Sequence changes in a nanobody designed against a Flavobacteriaceae rhodanese

Target rhodanese: MIKFLKSLFGINSNTNNNIKVLDVQTFKKAVTNKKVQLIDVRTANEYNAGCIKKAKNIDVFSGKFTSEVNKLDKEKPVYVYCRSGGRSKRATKKIVDLGFKEIYDLKGGILNYN

Starting nanobody, numbered sequentially rather than by an antibody scheme: EVQLVESGGGLVQPGGSLTLSCAASGSDFDLYHMAWYRQAPGKKRELVAGITFDGRTYYMDSVKGRFTISRDNAKNSVYLQMNSLRAEDTAVYYCAARSITSTTISEDSFYWGQGTLVTVSS

The predicted pose of the binder on its target:
């Protein structure tokens, strides 16, 4: 039995390979009208003012970030964005440390999304 | 979502070469991880080579240096160049695909082709 390509072709390879930064067009194709784990790591105020459809808000600087991310399925891809890419870069490193296998970050954040 | 059709299998002598092709239909091929699996009679299906949506590659140990996987997103195709073929490479070869948008990474979420037979015999 072959687990998914030994964890995505990676065969327990370097965890830094679990994160890929996607351009806006690829990110849109991946999350629009798709049932994916999509996380907005901005503040609640930013999220309430406008977000990507169906995103869940989990503020990267919240004391609850780790516990909220741990509720997600680590065996599924996760898509992450912030305003301009800085916070999501920090968030994706934390998400890798929690054991997630496939992590996608939006290049340039939501500012580039529309 | 995607349908996969393999081609290029056939009879070849040991030491010979073949190129397998897998044509994908459907949208968003550029979001798919692609792989070649093979299954010899009486054996479990095994991963031979893989290529991620962004071009990273993997090979099983026994084919490293002999096989090369590649993709052409403009043609919605993935290829397996097989060189220095050996009798133990005889198998049905399957193209497999998983979208980066899949709800699971298990093989249950893969799309599979029907397979193409490769026979390596003198």
């Amino acid at each position: 039995m072959i687990k998914f390509l030994k964890s995505l072709f990676g065969i327990n390879s370097n965890t830094n390979n679990n994160i890929k930064v996607l351009d806006v067009q690829t990110f849109k194709k991946a999350v629009t009208n798709k049932k994916v784990q999509l996380i907005d790591v901005r503040t609640a105020n930013e999220y309430n003012a406008g977000c990507i459809k169906k995103a869940k808000n989990i503020d990267v600087f919240s004391g609850k970030f780790t516990s909220e991310v741990n509720k997600l399925d680590k065996e599924k891809p996760v898509y992450v964005y912030c305003r301009s890419g800085g916070r999501s870069k920090r968030a994706t490193k934390k998400i890798v440390d929690l054991g997630f296998k496939e992590i996608y970050d939006l290049k340039g954040g939501i500012l580039n999304y529309n | 979502e995607v349908q996969l059709v393999e081609s290029g299998g056939g009879l070849v002598q040991p030491g010979g070469s073949l190129t397998l092709s897998c044509a994908a239909s459907g949208s968003d091929f550029d979001l798919y991880h692609m792989a070649w699996y093979r299954q010899a009679p009486g054996k479990k299906r095994e991963l031979v080579a893989g290529i991620t949506f962004d071009g990273r590659t993997y090979y099983m140990d026994s084919v490293k240096g002999r096989f090369t996987i590649s993709r052409d997103n403009a043609k919605n195709s993935v290829y397996l160049q097989m060189n220095s073929l050996r009798a133990e490479d005889t198998a049905v070869y399957y193209c497999a695909a998983r979208s980066i948008t899949s709800t699971t990474i298990s093989e249950d979420s893969f799309y599979w082709g029907q397979g193409t037979l490769v026979t390596v015999s003198s």

All structures were computed, and each swap's effect was inferred from the predicted interface rather than measured.

Step 1. With the starting nanobody as the baseline, T52→S/D54→S changed CDR2, where T52 had no steady partner and D54 formed a salt bridge with target K20. The pair was predicted to be severely damaging and was dropped. The variant could not be placed reliably on the target. Loss of the charge opposite K20 was a likely cause, although this step did not separate the swaps.

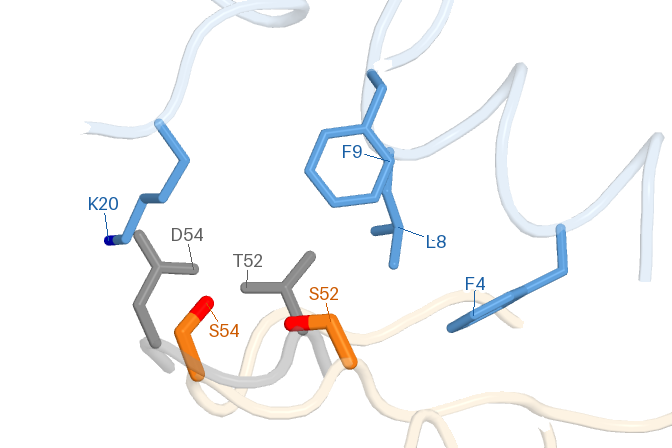
T52→S/D54→S with target F4, L8, F9 and K20, showing old side chains in gray, new ones in orange and target residues in blue. Here and below, any dashes link polar atoms that lie close in one sampled model; only those that persist from model to model count as bonds in the text.

Step 2. H33→N/T101→P altered two loops. In CDR1, H33 lay against target L8 and F9 and hydrogen-bonded to target E102; in CDR3, T101 rested on target A30 and K34. Predicted binding was greatly reduced, and the baseline stood. No dependable complex emerged. Asparagine may have lacked the ring's packing surface, or proline may have distorted CDR3.

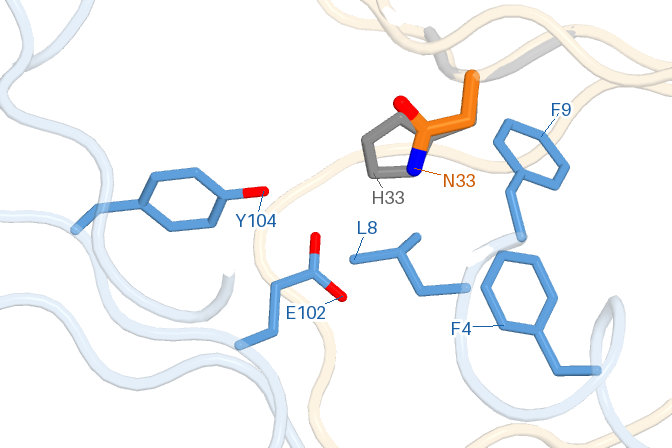
H33→N, laid onto the earlier design's pose, with target L8, F9 and E102.

Step 3. Y58→L replaced a CDR2 tyrosine that leaned against target F9. The variant was expected to be a weaker binder and was set aside. Its position on the target was uncertain, but a branched aliphatic side chain plausibly fitted this hydrophobic patch less well than a flat ring.

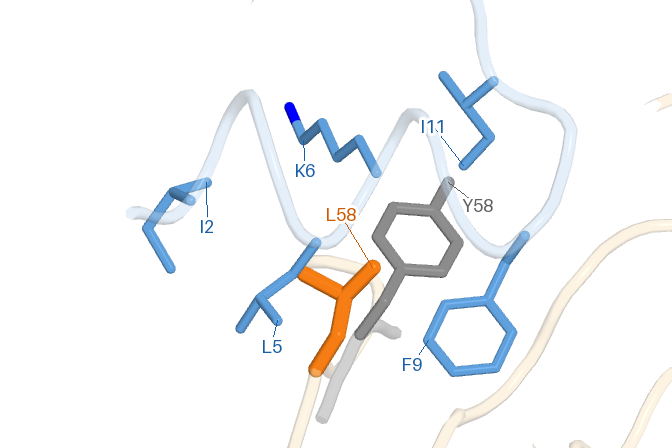
Y58→L near target L5, F9 and I11.

Step 4. E107→L exchanged a CDR3 glutamate that only grazed target I2. The swap was predicted to be harmful, so the glutamate stayed. No binding arrangement was well defined, and the faint original contact did not explain the result. A nearby hydrophobic residue was apparently not enough to make leucine suitable.

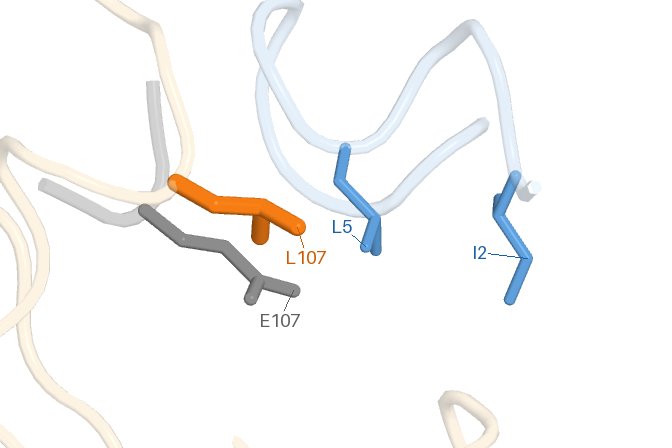
E107→L beside target I2 and L5.

Step 5. T101→G removed the side chain that sat against target A30 and K34. This nanobody was predicted to bind more weakly and was not kept. Its contacts could not be assigned with confidence. Glycine probably gave up threonine's packing and may also have made the loop more mobile.

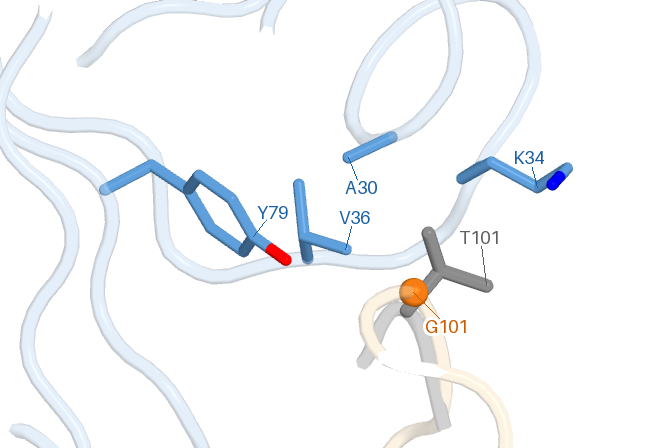
T101→G with target A30, K34, V36 and Y79.

Step 6. H33→L/Y58→W changed two residues that contacted target F9, with H33 also meeting target L8 and E102. The combination was predicted to be very harmful and was discarded. The modelled orientation was unreliable. Leucine could not have supplied the hydrogen bond to E102, and tryptophan may have been too bulky, but their shares of the loss were unknown.

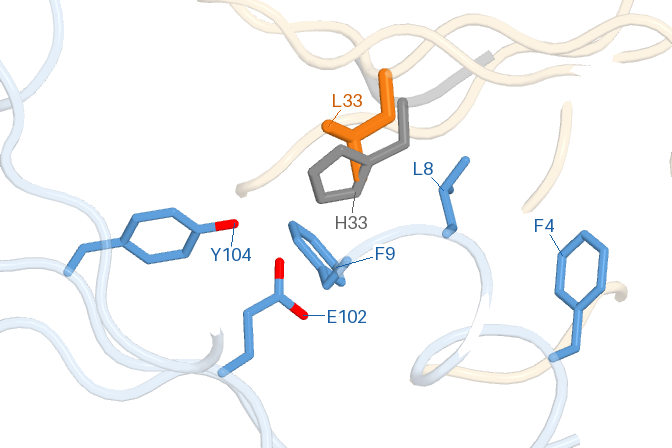
H33→L with target L8, F9, E102 and Y104.

Step 7. R56→S/Y58→H altered CDR2, where R56 hydrogen-bonded to the backbone of target N17 and Y58 lay on target F9. Predicted binding was essentially unchanged, and the baseline was retained. S56 brushed target K20, while H58 and framework L47 settled against target L8; binder T103 lost its packing with target K35. The bond to N17 thus seemed dispensable, and histidine may have preserved a flat ring's fit where leucine had not.

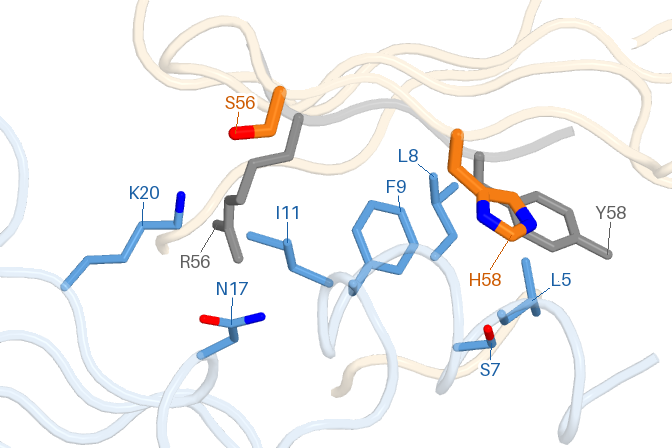
R56→S/Y58→H with target L8, F9, N17 and K20.

Step 8. S102→A/D108→E changed CDR3, where S102 skimmed target P77 and D108 had no consistent contact. The pair was predicted to be advantageous and became the baseline. A102 still only skimmed P77, and E108 found no steady partner. Binder R56 lost its hydrogen bond to target N17, and binder T103 its packing against target K35. These contacts did not explain the gain, which might have reflected an effect of either swap on loop shape.

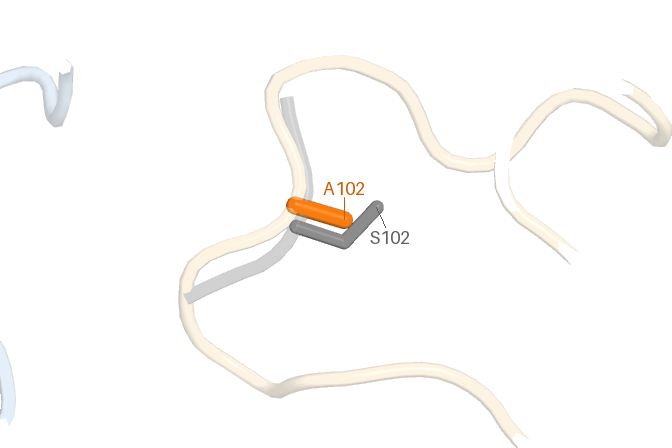
S102→A, with no target residue near enough to be drawn.

Step 9. S106→G replaced a CDR3 serine with no steady target contact. Weaker binding was predicted, and serine was kept. G106 likewise had no stable partner, but the nanobody shifted, losing the packing of its D28 against target K29 and of its T52 against target F9. Added flexibility in CDR3 may have disturbed how the other loops were seated.

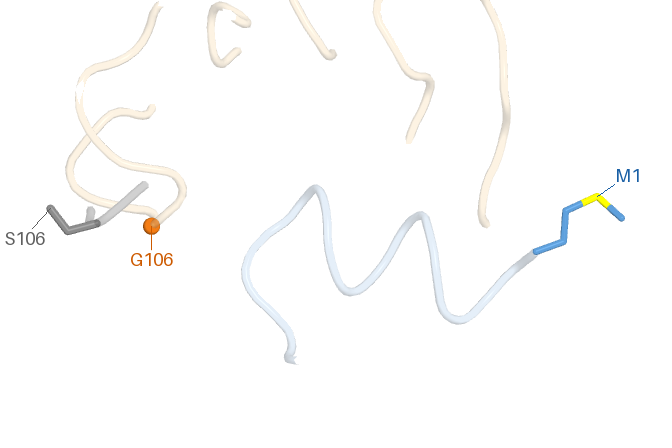
S106→G near target M1.

Step 10. L31→F enlarged a CDR1 residue that pressed against target K29. The variant was expected to be a much weaker binder and was rejected. No trustworthy placement was obtained. Leucine probably suited the aliphatic stem of the lysine, whereas the larger, rigid ring may not have fitted beside this target helix.

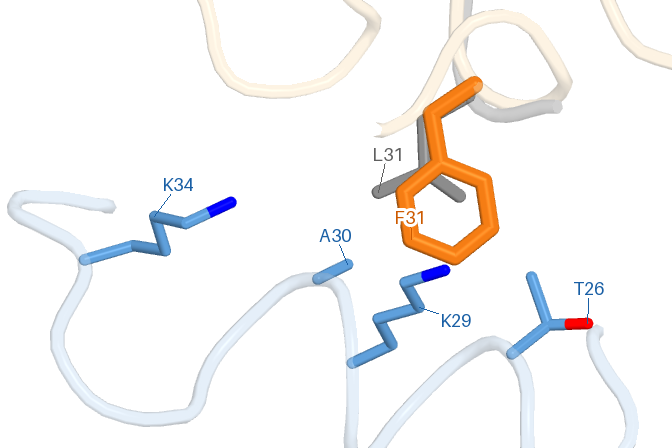
L31→F with target T26, K29, A30 and K34.

Step 11. I105→Y changed a CDR3 residue that, in this baseline, lay against target E75 and K101 and shared a backbone-to-backbone hydrogen bond with E75. The swap was predicted to be damaging and was not adopted. Y105 reached target I2, L5, E75 and K76, and binder H33 gained contact with target L5, but the backbone bond and K101 contact were absent. The wider packing apparently did not compensate for that lost fit.

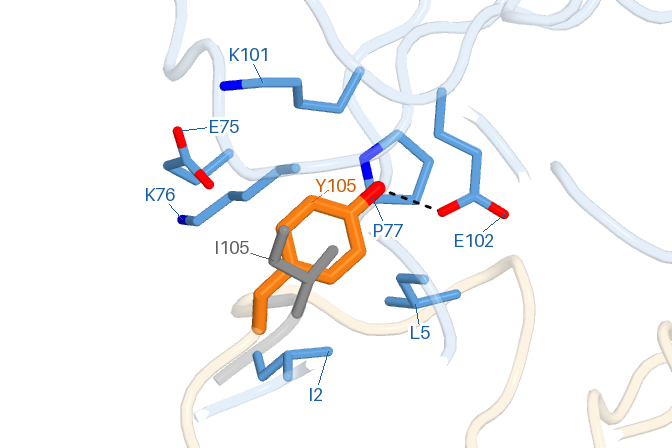
I105→Y with target I2, L5, E75, K76 and K101.

Step 12. R98→F/A102→Y put two aromatic residues into CDR3. R98 had formed a salt bridge with target E102, while A102 had lightly touched target P77. Predicted binding fell sharply, leaving the baseline in place. The resulting complex was too uncertain to interpret. Removing the positive partner of E102 was a plausible cause, though tyrosine might also have crowded the loop.

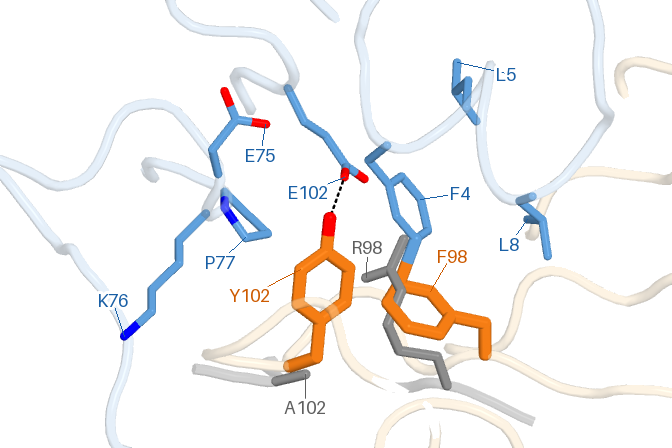
R98→F/A102→Y with target F4, L8, P77 and E102.

Step 13. R56→T/A102→V introduced two β-branched residues. R56 had only marginal contact with target F9, N17 and K20, as did A102 with target P77. The variant was predicted to bind far more weakly and was dropped. T56 grazed K20 and V102 grazed P77, but the nanobody moved: its I105 gained target K76 and its T52 lost target F9. Local contacts offered little explanation; branching near the backbone may have reshaped either loop.

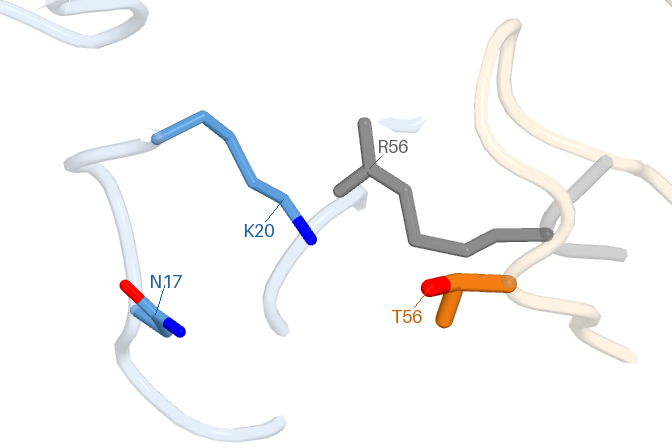
R56→T beside target N17 and K20.

Step 14. D28→T/D54→E altered two acidic residues. D28 rested on target K29 and formed salt bridges with target K29 and K34, while D54 lay against target K20 and paired with its charge. The swaps were predicted to be highly damaging, and both aspartates stayed. No credible binding mode was found. Threonine removed a charge facing two lysines and glutamate lengthened the reach toward a third, and either change could have been responsible.

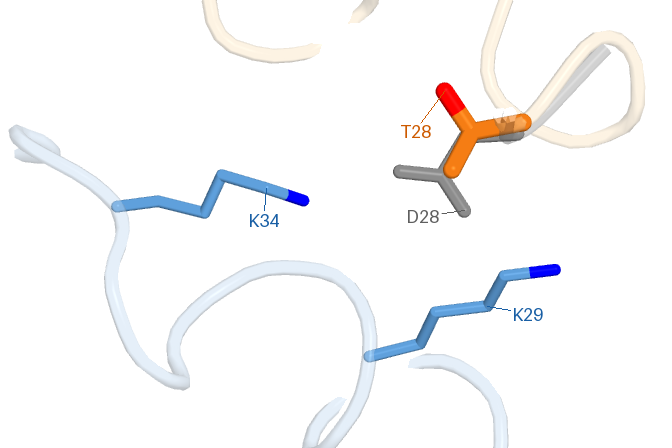
D28→T, laid onto the earlier design's pose, with target K29 and K34.

Step 15. M34→K/I105→E added charges in CDR1 and CDR3. M34 scarcely met target F4, whereas I105 contacted target E75 and K101 and bonded to the E75 backbone. Predicted binding was reduced, and the pair was not retained. Binder K34 remained at the edge of F4, but E105 had no steady contact. Elsewhere, binder Y37, R56 and Y58 gained contacts with target F4, N17 and I11, respectively, and binder D28 lost its packing against target K29. Target E75 may have repelled the glutamate, or lysine may have disturbed a position usually buried in nanobodies.

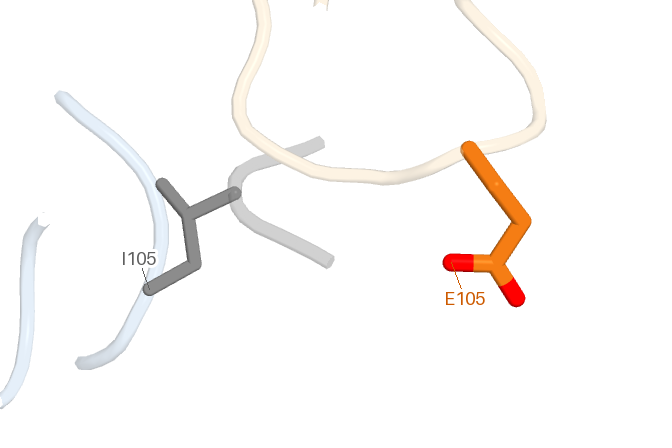
I105→E, with the old binder laid onto the new pose and no target residue close enough to be drawn.

Step 16. T103→P/T104→S changed adjacent CDR3 threonines, both in glancing contact with target K76 and T104 also with target E75. The variant was predicted to bind more tightly and became the baseline. P103 still brushed K76 and S104 brushed only E75, so new contacts did not account for the improvement. Proline may have favored a suitable loop conformation, or the smaller serine may have eased its fit.

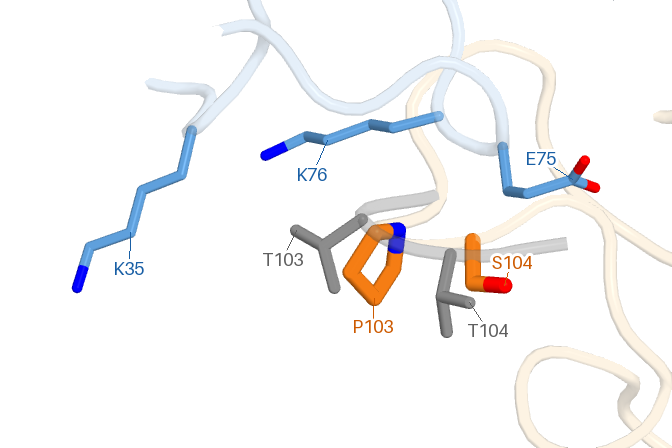
T103→P/T104→S with target K35, E75 and K76.

Step 17. T52→S/R98→K made two conservative changes. T52 now lightly touched target L8 and F9, and R98 held its salt bridge to target E102. A far weaker binder was expected, and the baseline stood. K98 kept the salt bridge, while S52 grazed target F4. The backbone bond to target E75 passed from binder I105 to S104, and I105 lost its packing against target E75 and P77. Charge alone may have been insufficient, with arginine's reach and broad guanidinium group needed to align CDR3, although the serine could also have contributed.

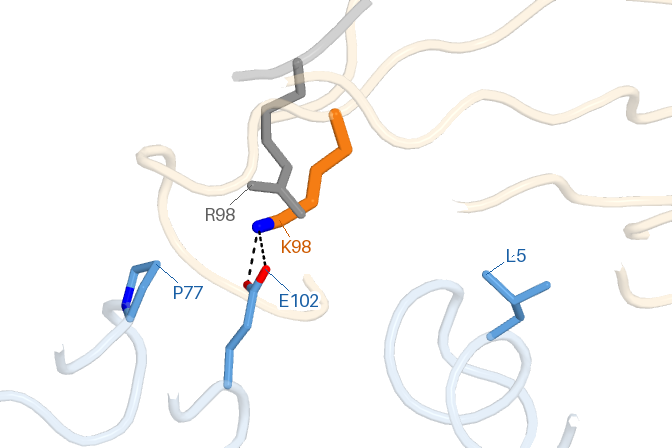
R98→K with target L5, P77 and E102.

Step 18. I105→V shortened a side chain that by then contacted target E75, P77, K101 and E102, with its backbone bonded to that of E75. The swap was predicted to be helpful and was carried forward. V105 preserved all these interactions, and binder D30 gained packing against target K29. Given the tyrosine and glutamate variants, this site seemed to prefer a compact, nonpolar residue, with valine perhaps seating more easily than isoleucine.

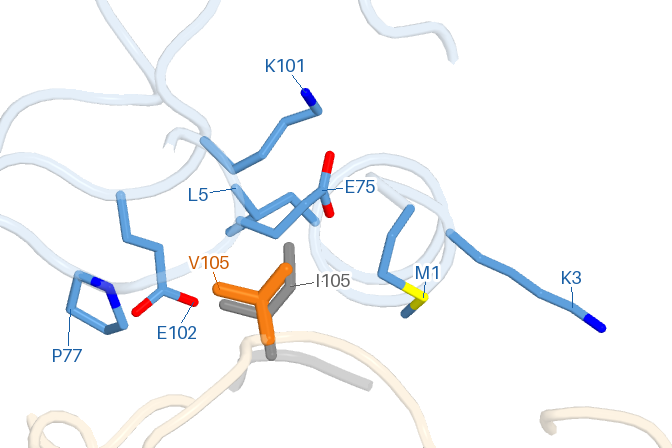
I105→V with target E75, P77, K101 and E102.

Step 19. T52→S, on its own, removed a methyl group from a residue now resting against target L8. The swap was predicted to be harmless but offered no clear gain, so threonine stayed. S52 only skimmed target L5 and L8, while binder L47, R56 and Y58 gained packing against target F9, F4 and K6, respectively, perhaps in compensation. This tolerance pointed to D54→S and R98→K as the main causes of the losses in steps 1 and 17, although the baselines differed.

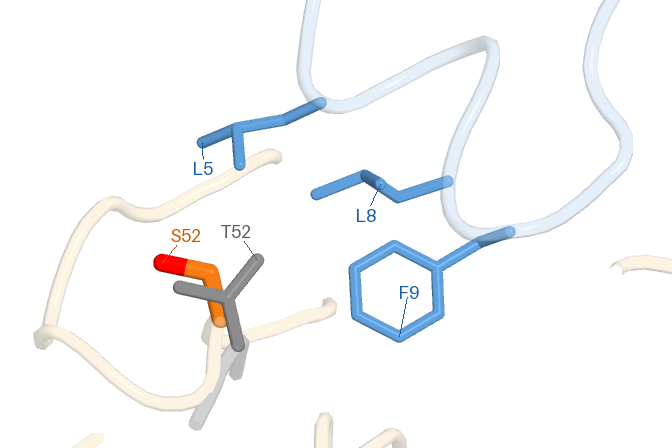
T52→S with target L5, L8 and F9.

The best design overall came from step 18. It carried S102→A/T103→P/T104→S/I105→V/D108→E, all in CDR3, had a confidently modelled interface, and was predicted to bind far more tightly than the starting nanobody.

Final nanobody: EVQLVESGGGLVQPGGSLTLSCAASGSDFDLYHMAWYRQAPGKKRELVAGITFDGRTYYMDSVKGRFTISRDNAKNSVYLQMNSLRAEDTAVYYCAARSITAPSVSEESFYWGQGTLVTVSS

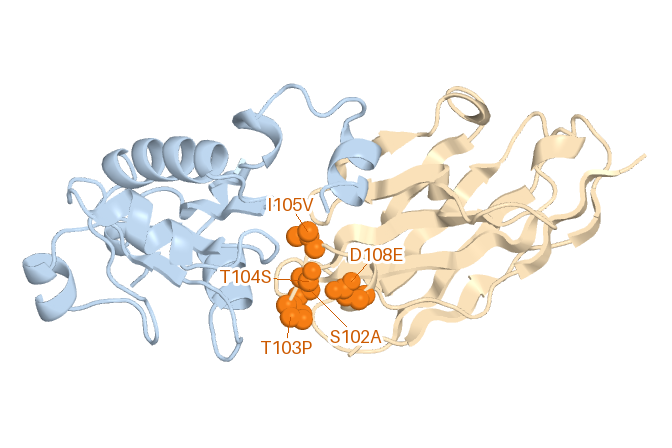
The whole final complex, with the target in pale blue, the binder in pale orange and side chains that differ from the start as orange spheres.

The predictions favored a binder that matched the target's charges. Binder D28 and D30 paired with target K29, D28 also with target K34, and D54 with target K20. Target E102 received a salt bridge from binder R98 and a hydrogen bond from binder H33. Every variant altering D28, H33, D54 or R98 fared much worse, even when charge was conserved, although each carried a second swap.

Nonpolar packing surrounded these pairs. The predictions preferred leucine to phenylalanine at binder position 31 against target K29, and threonine to glycine at 101 against target A30, K34 and V36. At 58, near target L8 and F9, they accepted a tyrosine or histidine ring. Binder F53 lay on target K20, L22 and Y104, and binder I100 met target Y104 while its backbone bonded to target Y79, but neither was varied.

In CDR3, the predictions favored valine at 105, its backbone bonded to target E75; this was the only gain traced to a single swap. A102 with E108, and P103 with S104, were favored as pairs despite little direct contact. The predictions argued against glycine at binder 101 or 106, leucine at 58 or 107, and large aromatic residues at 31 or 105. Less certainly, because they were tried only in pairs, they also disfavored an acidic residue at 105 and valine or tyrosine at 102.